Q: The target is a DUF3052 domain-containing protein from Kutzneria sp.: MEPSGRRKLCSDTKVFAGADVVLAFYRRHADLSDDVTTLVSGLAVTSSLWVCWPRRAGGHRSDITDNLLRELLLPTGLVDVKVAALSQDWSGLKFMWRKELRHLRV

The starting nanobody, numbered sequentially along its chain, is: QVQLQESGGGLVQPGGSLRLSCAASGSTISGNPVGWYRQAPGKQREPVAISLILIPPVYAEPVKGRFTISRDNAQNKVYLQMNSLKPEDTAVYYCWLLLVSSRRESWGQGTQVTVSS

Modelled complex:
């Protein structure tokens, strides 16, 4: 049952946008897929986007994987540059605009 | 093996128009970034217009408002409509495809566009 009265980005999802970094947390593939256009369209050419999902080594299960993130985000013009464990509970994959596209994004 | 074949280049007067076409074979353009680069004599190859997935196309600043990229996924073709052409648009125009699954880029052989009075 979906929570009533909540925006999709606010339910199981948290997005924190700073000057140089957007940090987006997702537990479910469907929520991430719904947000791809919004996340990418809003990403400044000089900024990075960390997409984070529950870490399996922390005892969590998720239908999000690093390969899924690549399948969803590489077609948009982003490129993955780094994977990291952000905490015991969260894995993250860092994306940036492909270098050759940065000056075209105005 | 992916092959990209450009056509539609030629000689045109300033202010004129051309439409470039690129036919892809050996892979689909559907789901993949595809577009156009150009290289003028003595300069580095530069991106001109790129059709992206889920995101609006991106254009180099000098061509915004004059060039329009489009694609036909069913015929596996990409187009560049070039209006209000200027002498500085003179270059060899290359079709470009990024195969997302393999991260490999493919390039066409290029088509010459010459804008001269």
């Amino acid at each position: 049952m979906e929570p009533s009265g909540r925006r999709k980005l606010c339910s199981d999802t948290k997005v924190f946008a700073g000057a140089d970094v957007v940090l987006a947390f997702y537990r479910r593939h469907a929520d991430l897929s719904d947000d791809v256009t919004t996340l990418v369209s809003g990403l400044a050419v000089t900024s990075s986007l960390w997409v984070c999902w529950p870490r399996r080594a922390g005892g969590h299960r998720s239908d999000i994987t690093d390969n899924l993130l690549r399948e969803l985000l590489l077609p948009t013009g982003l490129v993955d540059v780094k994977v990291a464990a952000l905490s015991q509970d969260w894995s993250g994959l860092k994306f940036m605009w492909r270098k050759e596209l940065r000056h075209l994004r105005v | 093996q992916v092959q990209l074949q450009e056509s539609g280049g030629g000689l045109v007067q300033p202010g004129g128009s051309l439409r470039l076409s690129c036919a892809a074979s050996g892979s689909t353009i559907s789901g993949n970034p595809v577009g156009w680069y150009r290289q003028a004599p003595g300069k580095q190859r530069e991106p001109v217009a790129i059709s992206l997935i889920l995101i609006p196309p991106v254009y180099a600043e000098p061509v915004k408002g004059r060039f329009t990229i489009s694609r036909d996924n069913a015929q596996n073709k990409v187009y560049l409509q070039m209006n209000s052409l200027k002498p500085e648009d003179t270059a060899v125009y290359y079709c470009w495809l990024l195969l997302v699954s393999s991260r490999r880029e493919s390039w066409g052989q290029g088509t010459q566009v010459t804008v001269s009075s």

A: All structures and effects on binding here are model predictions, with nothing measured.

Q: What does the first step, L54V with R103Y in the binder, do?

A: It is predicted to weaken binding sharply. L54 only grazes the target's V36 and T37, but R103, in CDR3, forms a salt bridge with its D80, which tyrosine cannot replace. The mutant has no reliable pose to inspect. The starting design remains the incumbent, the best so far, on which each step builds.

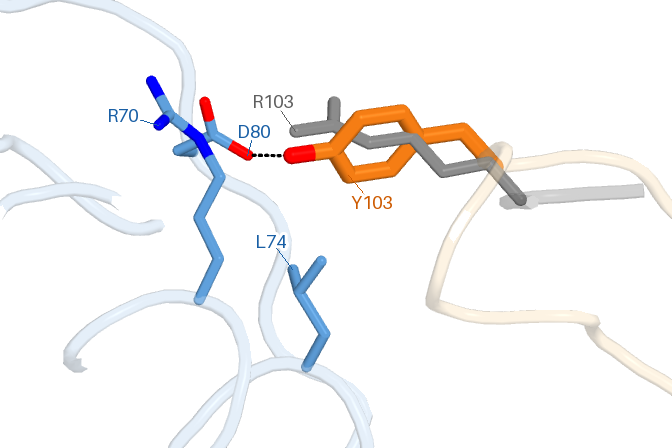
R103Y beside target R70, L74 and D80, with the old side chain gray, the new one orange and target residues blue. Throughout, dashed lines are the polar contacts of just the one model drawn; some don't hold up in repeat predictions, and the text doesn't count them.

Q: What about L98D and R103N?

A: The pair is predicted to weaken binding and is dropped. D98 trades leucine's packing against the target's R98 for a salt bridge, while N103 gives up the bridge to D80 and finds no steady partner. The new charge pair apparently cannot cover the losses.

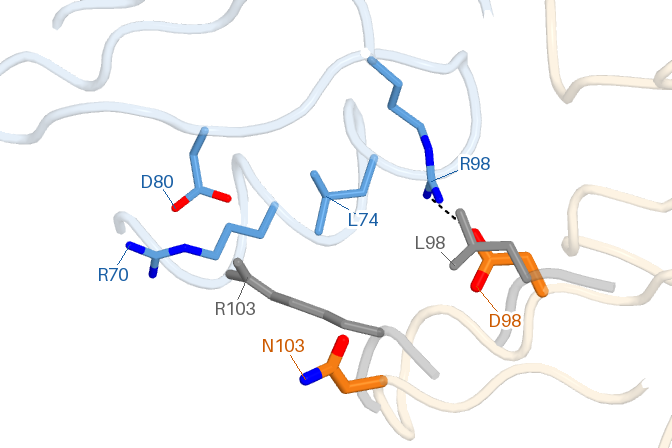
R103N and L98D with target R70, L74, D80 and R98.

Q: And I50A with L52F, in CDR2?

A: Predicted binding weakens, so the incumbent stays. F52 extends its contact from the target's T76 to G77 and L101. However, A50 loses isoleucine's hold on L101 and merely brushes L104, probably leaving that hydrophobic patch less covered.

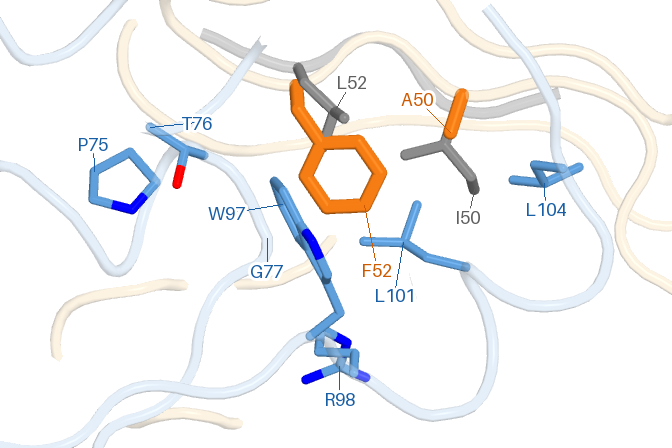
L52F and I50A near target T76, G77, L101 and L104.

Q: Suppose L52F comes with I55Q and E105V?

A: Much weaker binding is predicted, and all are discarded. Valine cannot keep E105's salt bridge to the target's R98, and glutamine puts a polar group where I55 rests against its T37, V40 and T76. Without a dependable pose, the cause stays open.

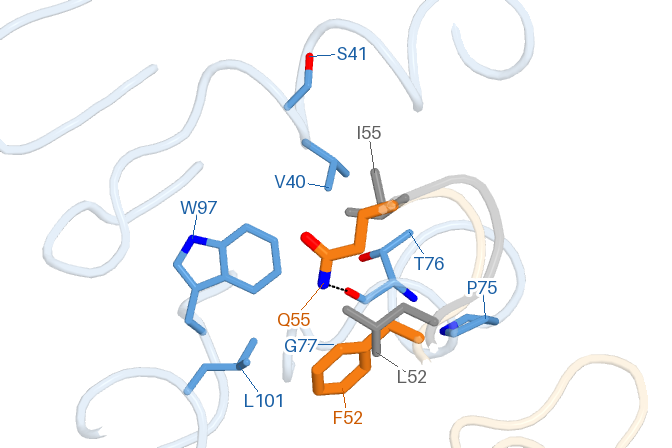
I55Q and L52F near target V40, T76 and L101.

Q: How do I55L and R103H fare?

A: They are predicted to weaken binding greatly and are not kept. Leucine reshapes the side chain lying on the target's V40, and histidine, shorter than arginine and mostly neutral, is a poor partner for its D80. These are only possible causes, as no trustworthy pose emerges.

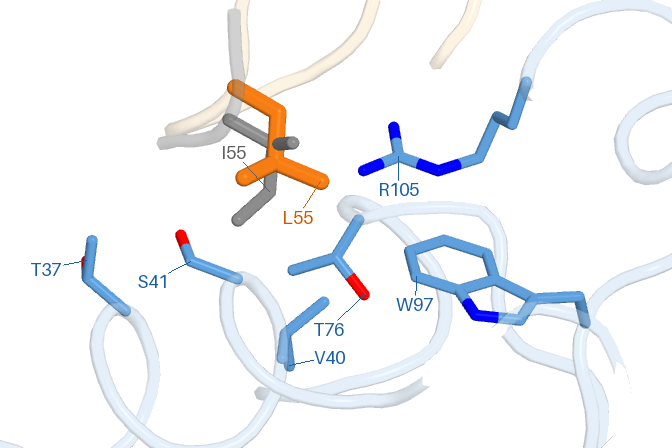
I55L among target T37, V40, T76 and W97.

Q: What happens with I55T and Y59F?

A: This step is predicted to strengthen binding and becomes the incumbent. T55 leaves the target's T37 and V40, hydrogen-bonds to the T76 backbone and packs against T76 and W97. Where Y59 skimmed the target's L104, F59 makes a backbone hydrogen bond with R105. The binder's P56 and K64 also reach the target's V106. Either mutation could be responsible.

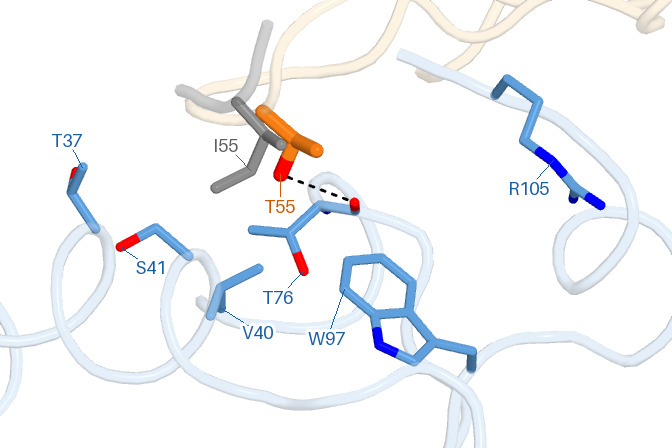
I55T with target T37, V40, T76 and W97.

Q: What comes of V58A and L98F?

A: Binding is again predicted to strengthen, and both are carried forward. A58 keeps the target's L104 but releases R105, and F98 shifts from the target's R98 to L74. The binder's W96 now lies against R98, while framework residues Y37 and P47 engage the target's E100. That wider contact may outweigh the loss of T55's packing on T76 and K64's bond to V106.

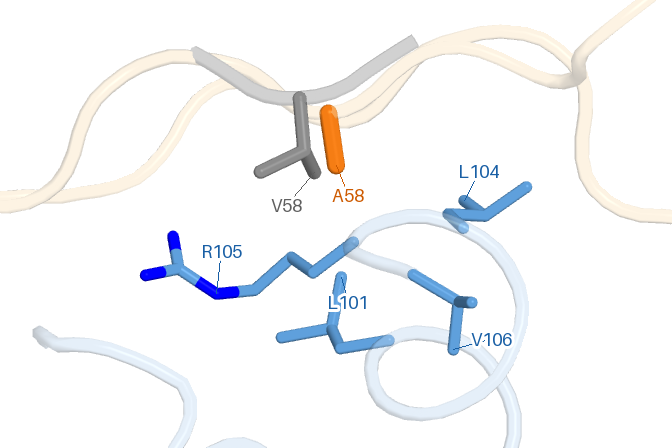
V58A beside target L101, L104 and R105.

Q: What if L54I and T55I are made together?

A: The model predicts a large weakening, so neither is kept. I54 settles against the target's T37 and T76, which leucine hardly met. I55 contacts its V40 and W97 but has no hydroxyl for the T76 backbone. That lost hydrogen bond may matter more than the added packing.

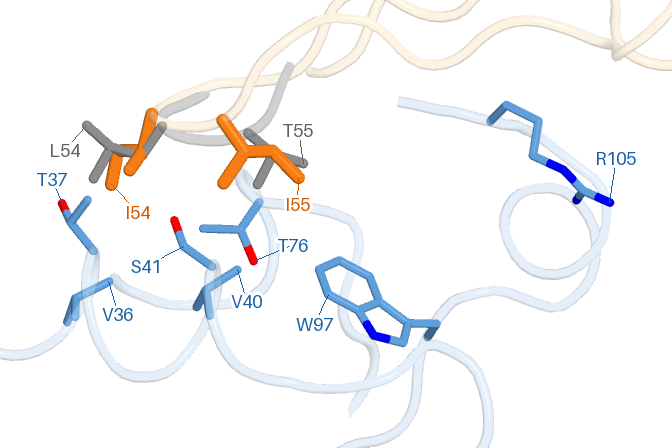
T55I and L54I near target T37, V40, T76 and W97.

Q: And restoring the original residues with F59Y and F98L?

A: That is predicted to weaken binding, and the phenylalanines stay. Either ring at 59 only skims the target's L104 here. L98 moves from the target's L74 back to R98, while the binder's W96 and R103 lose packing, suggesting that F98 helps seat CDR3.

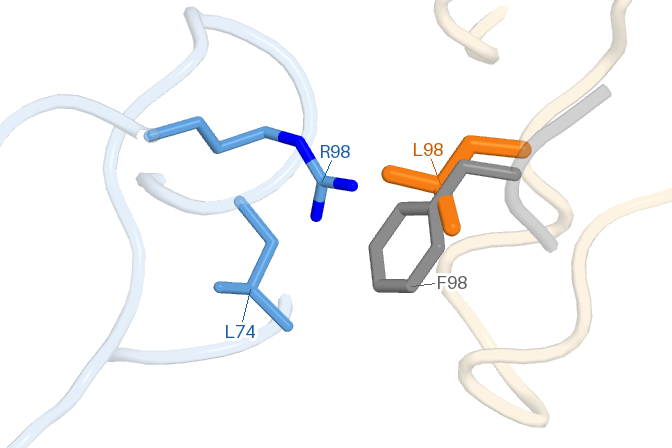
F98L with target L74 and R98.

Q: What do I53S, L54G and T55S do?

A: Predicted binding weakens substantially, leaving the incumbent unchanged. S53 and S55 preserve the hydrogen bonds to the target's P75 and T76 backbone, and S53 adds one, but position 55 loses W97 and G54 offers no side chain. The binder's F98 and R103 also leave the target's L74. Hydrogen bonds seem insufficient without nonpolar bulk, and glycine may loosen the loop.

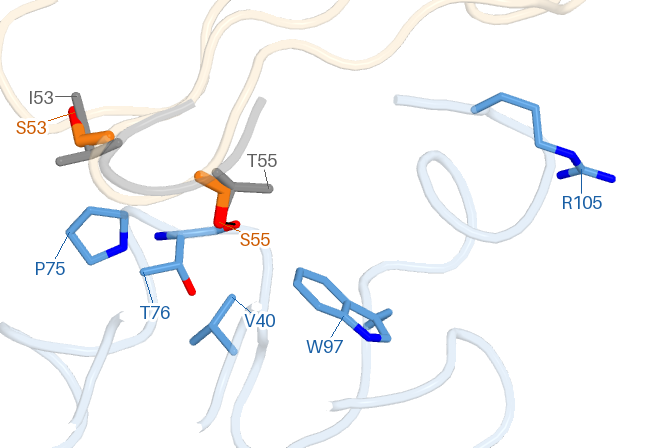
T55S and I53S near target P75, T76 and W97.

Q: How about F59A with V100P?

A: A steep weakening is predicted, and the pair is set aside. A59 gains a backbone hydrogen bond to the target's R105, and P100 covers its L74 and P75 as valine does. These contacts explain little, though the binder's R103 stops packing against the target's R70 and L74.

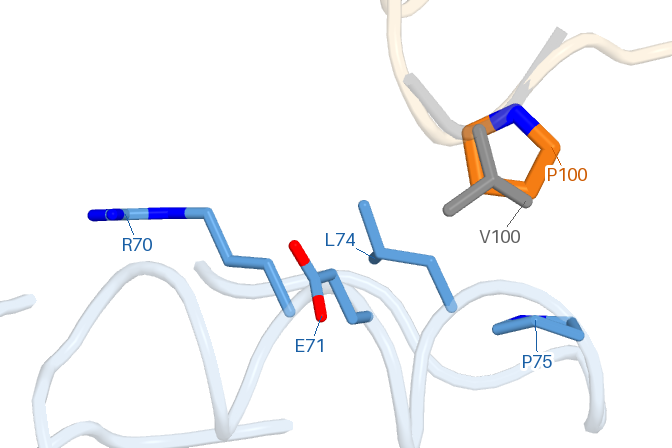
V100P beside target R70, L74 and P75.

Q: What follows from P56W, W96H and F98V?

A: Together they are predicted to weaken binding severely and are dropped. H96 loses tryptophan's contact with the target's R98, and V98 moves there from L74. W56 only brushes the target's S41, while the binder's T55 loses both the T76 bond and W97. Smaller CDR3 side chains and a disturbed CDR2 could both contribute.

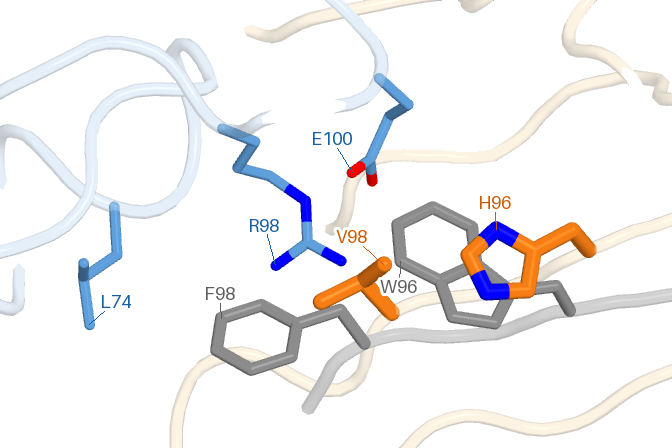
F98V and W96H with target L74, R98 and E100.

Q: And V100P paired with F59Y?

A: This too is predicted to weaken binding, though less than with F59A, so tyrosine suits 59 better than alanine in this setting. Y59 bonds to the target's R105 backbone and P100 retains L74 and P75, but the binder's F98 and R103 leave L74. Proline may distort CDR3. The incumbent holds.

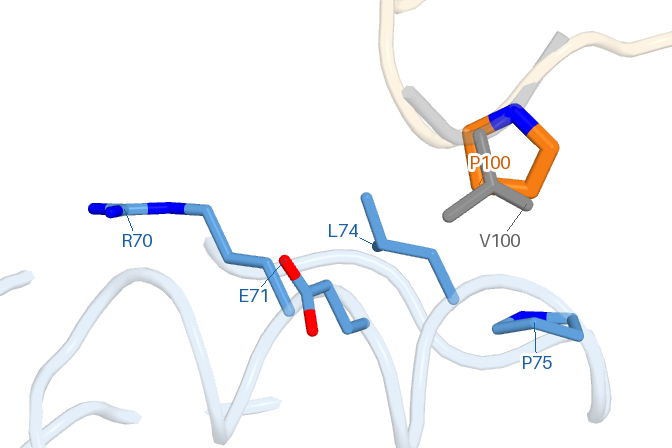
V100P near target R70, E71, L74 and P75.

Q: What is the effect of T55V, F59Y and R103Q?

A: They are predicted to weaken binding markedly, and none is retained. Valine resembles threonine in shape but cannot hydrogen-bond to the target's T76, and it swaps W97 for V40 and T76. Q103 keeps the target's L74 but loses the D80 salt bridge. Y59's backbone bond to the target's R105 apparently cannot compensate.

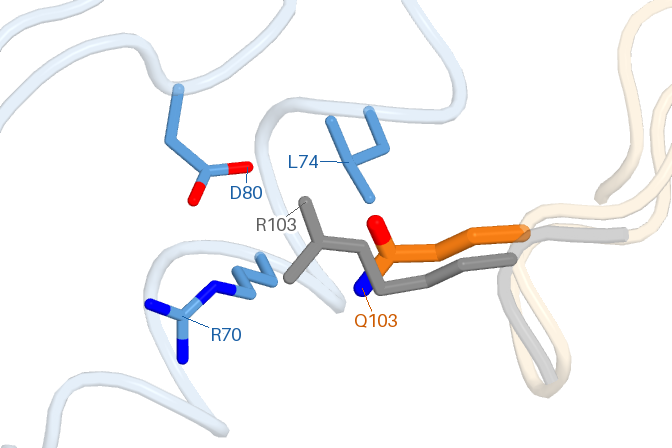
R103Q with target R70, L74 and D80.

Q: What about P33Y, in CDR1, with I53W?

A: The prediction is for far weaker binding, so the incumbent stands. Both keep the target's P75, and Y33 adds G77, R98 and a hydrogen bond to the L74 backbone. Yet the binder's Y37 and P47 lose the target's E100, and W96 loses R98. The large rings may lever the binder out of position.

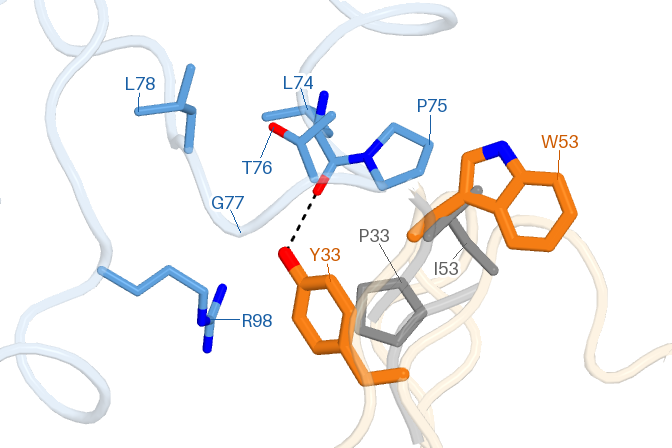
P33Y and I53W near target L74, P75, G77 and R98.

Q: Suppose L54I and T55I are joined by L52T?

A: The combination is predicted to strengthen binding and becomes the incumbent. T52 gives up leucine's contact with the target's L101 but supplies the bond to the T76 backbone that position 55 surrenders. I54 now packs against the target's V36, T37 and V40, and I55 against W97 and R105. The same isoleucines fared badly without L52T, so that mutation makes the difference here, probably by relocating the polar anchor.

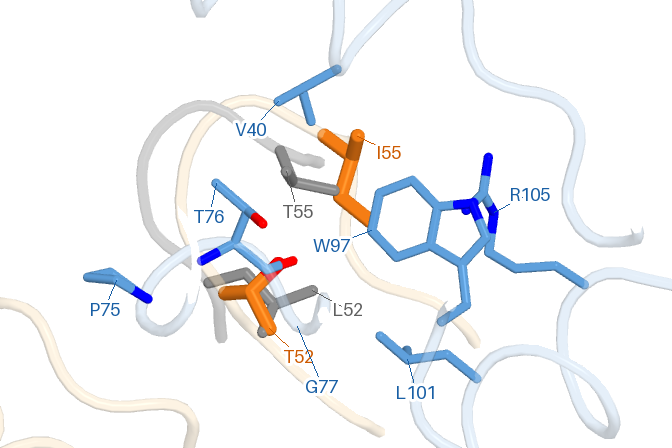
T55I and L52T with target V40, T76, W97, L101 and R105.

Q: How do P33N and V100F turn out?

A: They are predicted to weaken binding heavily and are discarded. P33 and V100 both rest on the target's P75, with V100 also on L74. A polar amide and a bulky ring may fit this nonpolar spot poorly, but there is no reliable pose to check.

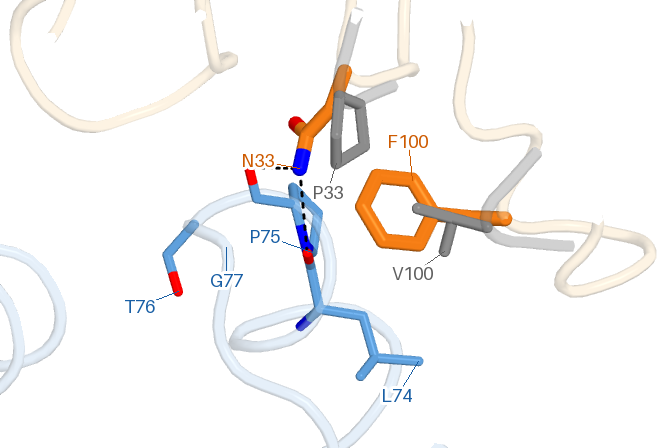
V100F and P33N beside target L74, P75 and T76.

Q: And I50W, T52F and I55W?

A: A large weakening is predicted, and the incumbent remains. F52 cannot make threonine's bond to the target's T76, and tryptophans may crowd the surfaces where I50 meets its E100, L101 and L104 and I55 meets W97 and R105. No convincing pose is available to confirm this.

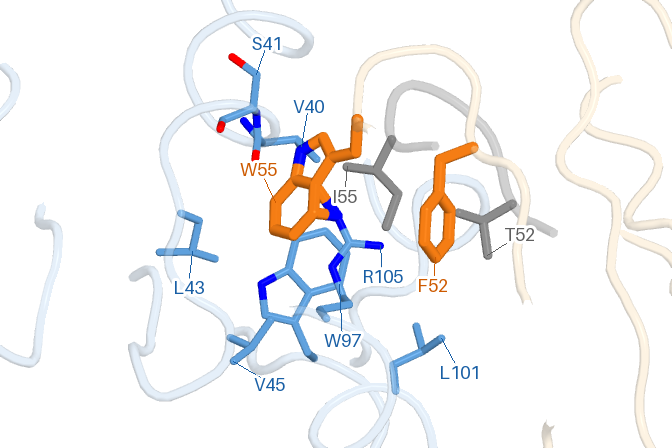
I55W and T52F near target V40, W97, L101 and R105.

Q: Which design comes out best overall?

A: The one carrying L52T, L54I, V58A, Y59F and L98F, with position 55 back at isoleucine. Its modelled interface is confident, and it is predicted to bind much more strongly than the start: QVQLQESGGGLVQPGGSLRLSCAASGSTISGNPVGWYRQAPGKQREPVAISTIIIPPAFAEPVKGRFTISRDNAQNKVYLQMNSLKPEDTAVYYCWLFLVSSRRESWGQGTQVTVSS

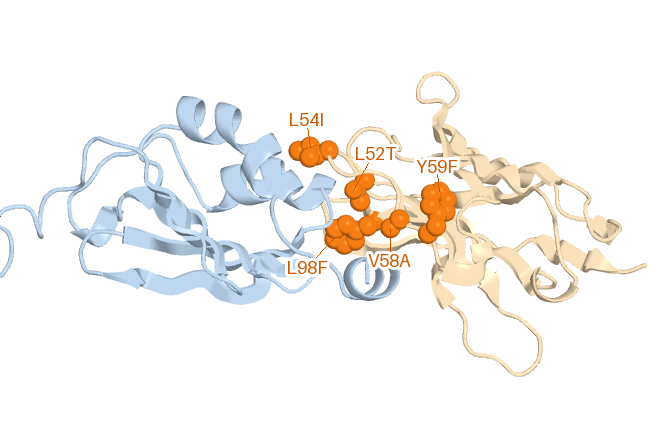
The final complex, with the target pale blue, the binder pale orange and side chains that differ from the start as orange spheres.

Q: What does this target want from a binder?

A: The predictions favor a CDR2 that combines hydrogen bonds to the target's backbone with medium-sized hydrophobic side chains. The binder's I53 bonds to P75 through its own backbone, and a threonine bonds to T76, from 55 or, in the best design, from 52. Around them, I54 covers the target's V36, T37 and V40, I55 its W97 and R105, and I50, P47 and a small A58 the patch around L104.

Compact P33 and V100 suit the target's P75, and aromatic W96 and F98 lie against its R98. The binder's R103 and E105 form salt bridges with the target's D80 and R98 despite like charges nearby, and its Y37 hydrogen-bonds to E100. Phenylalanine is retained at 59, though contacts do not explain a preference for it.

The predictions disfavor replacing R103, removing the threonine anchor without a substitute, shrinking 53 to 55 together, proline at 100, and large rings at 33, 50, 52, 53, 55 or 100. Since every step combines mutations, these cautions are firmer for the combinations than for any single residue.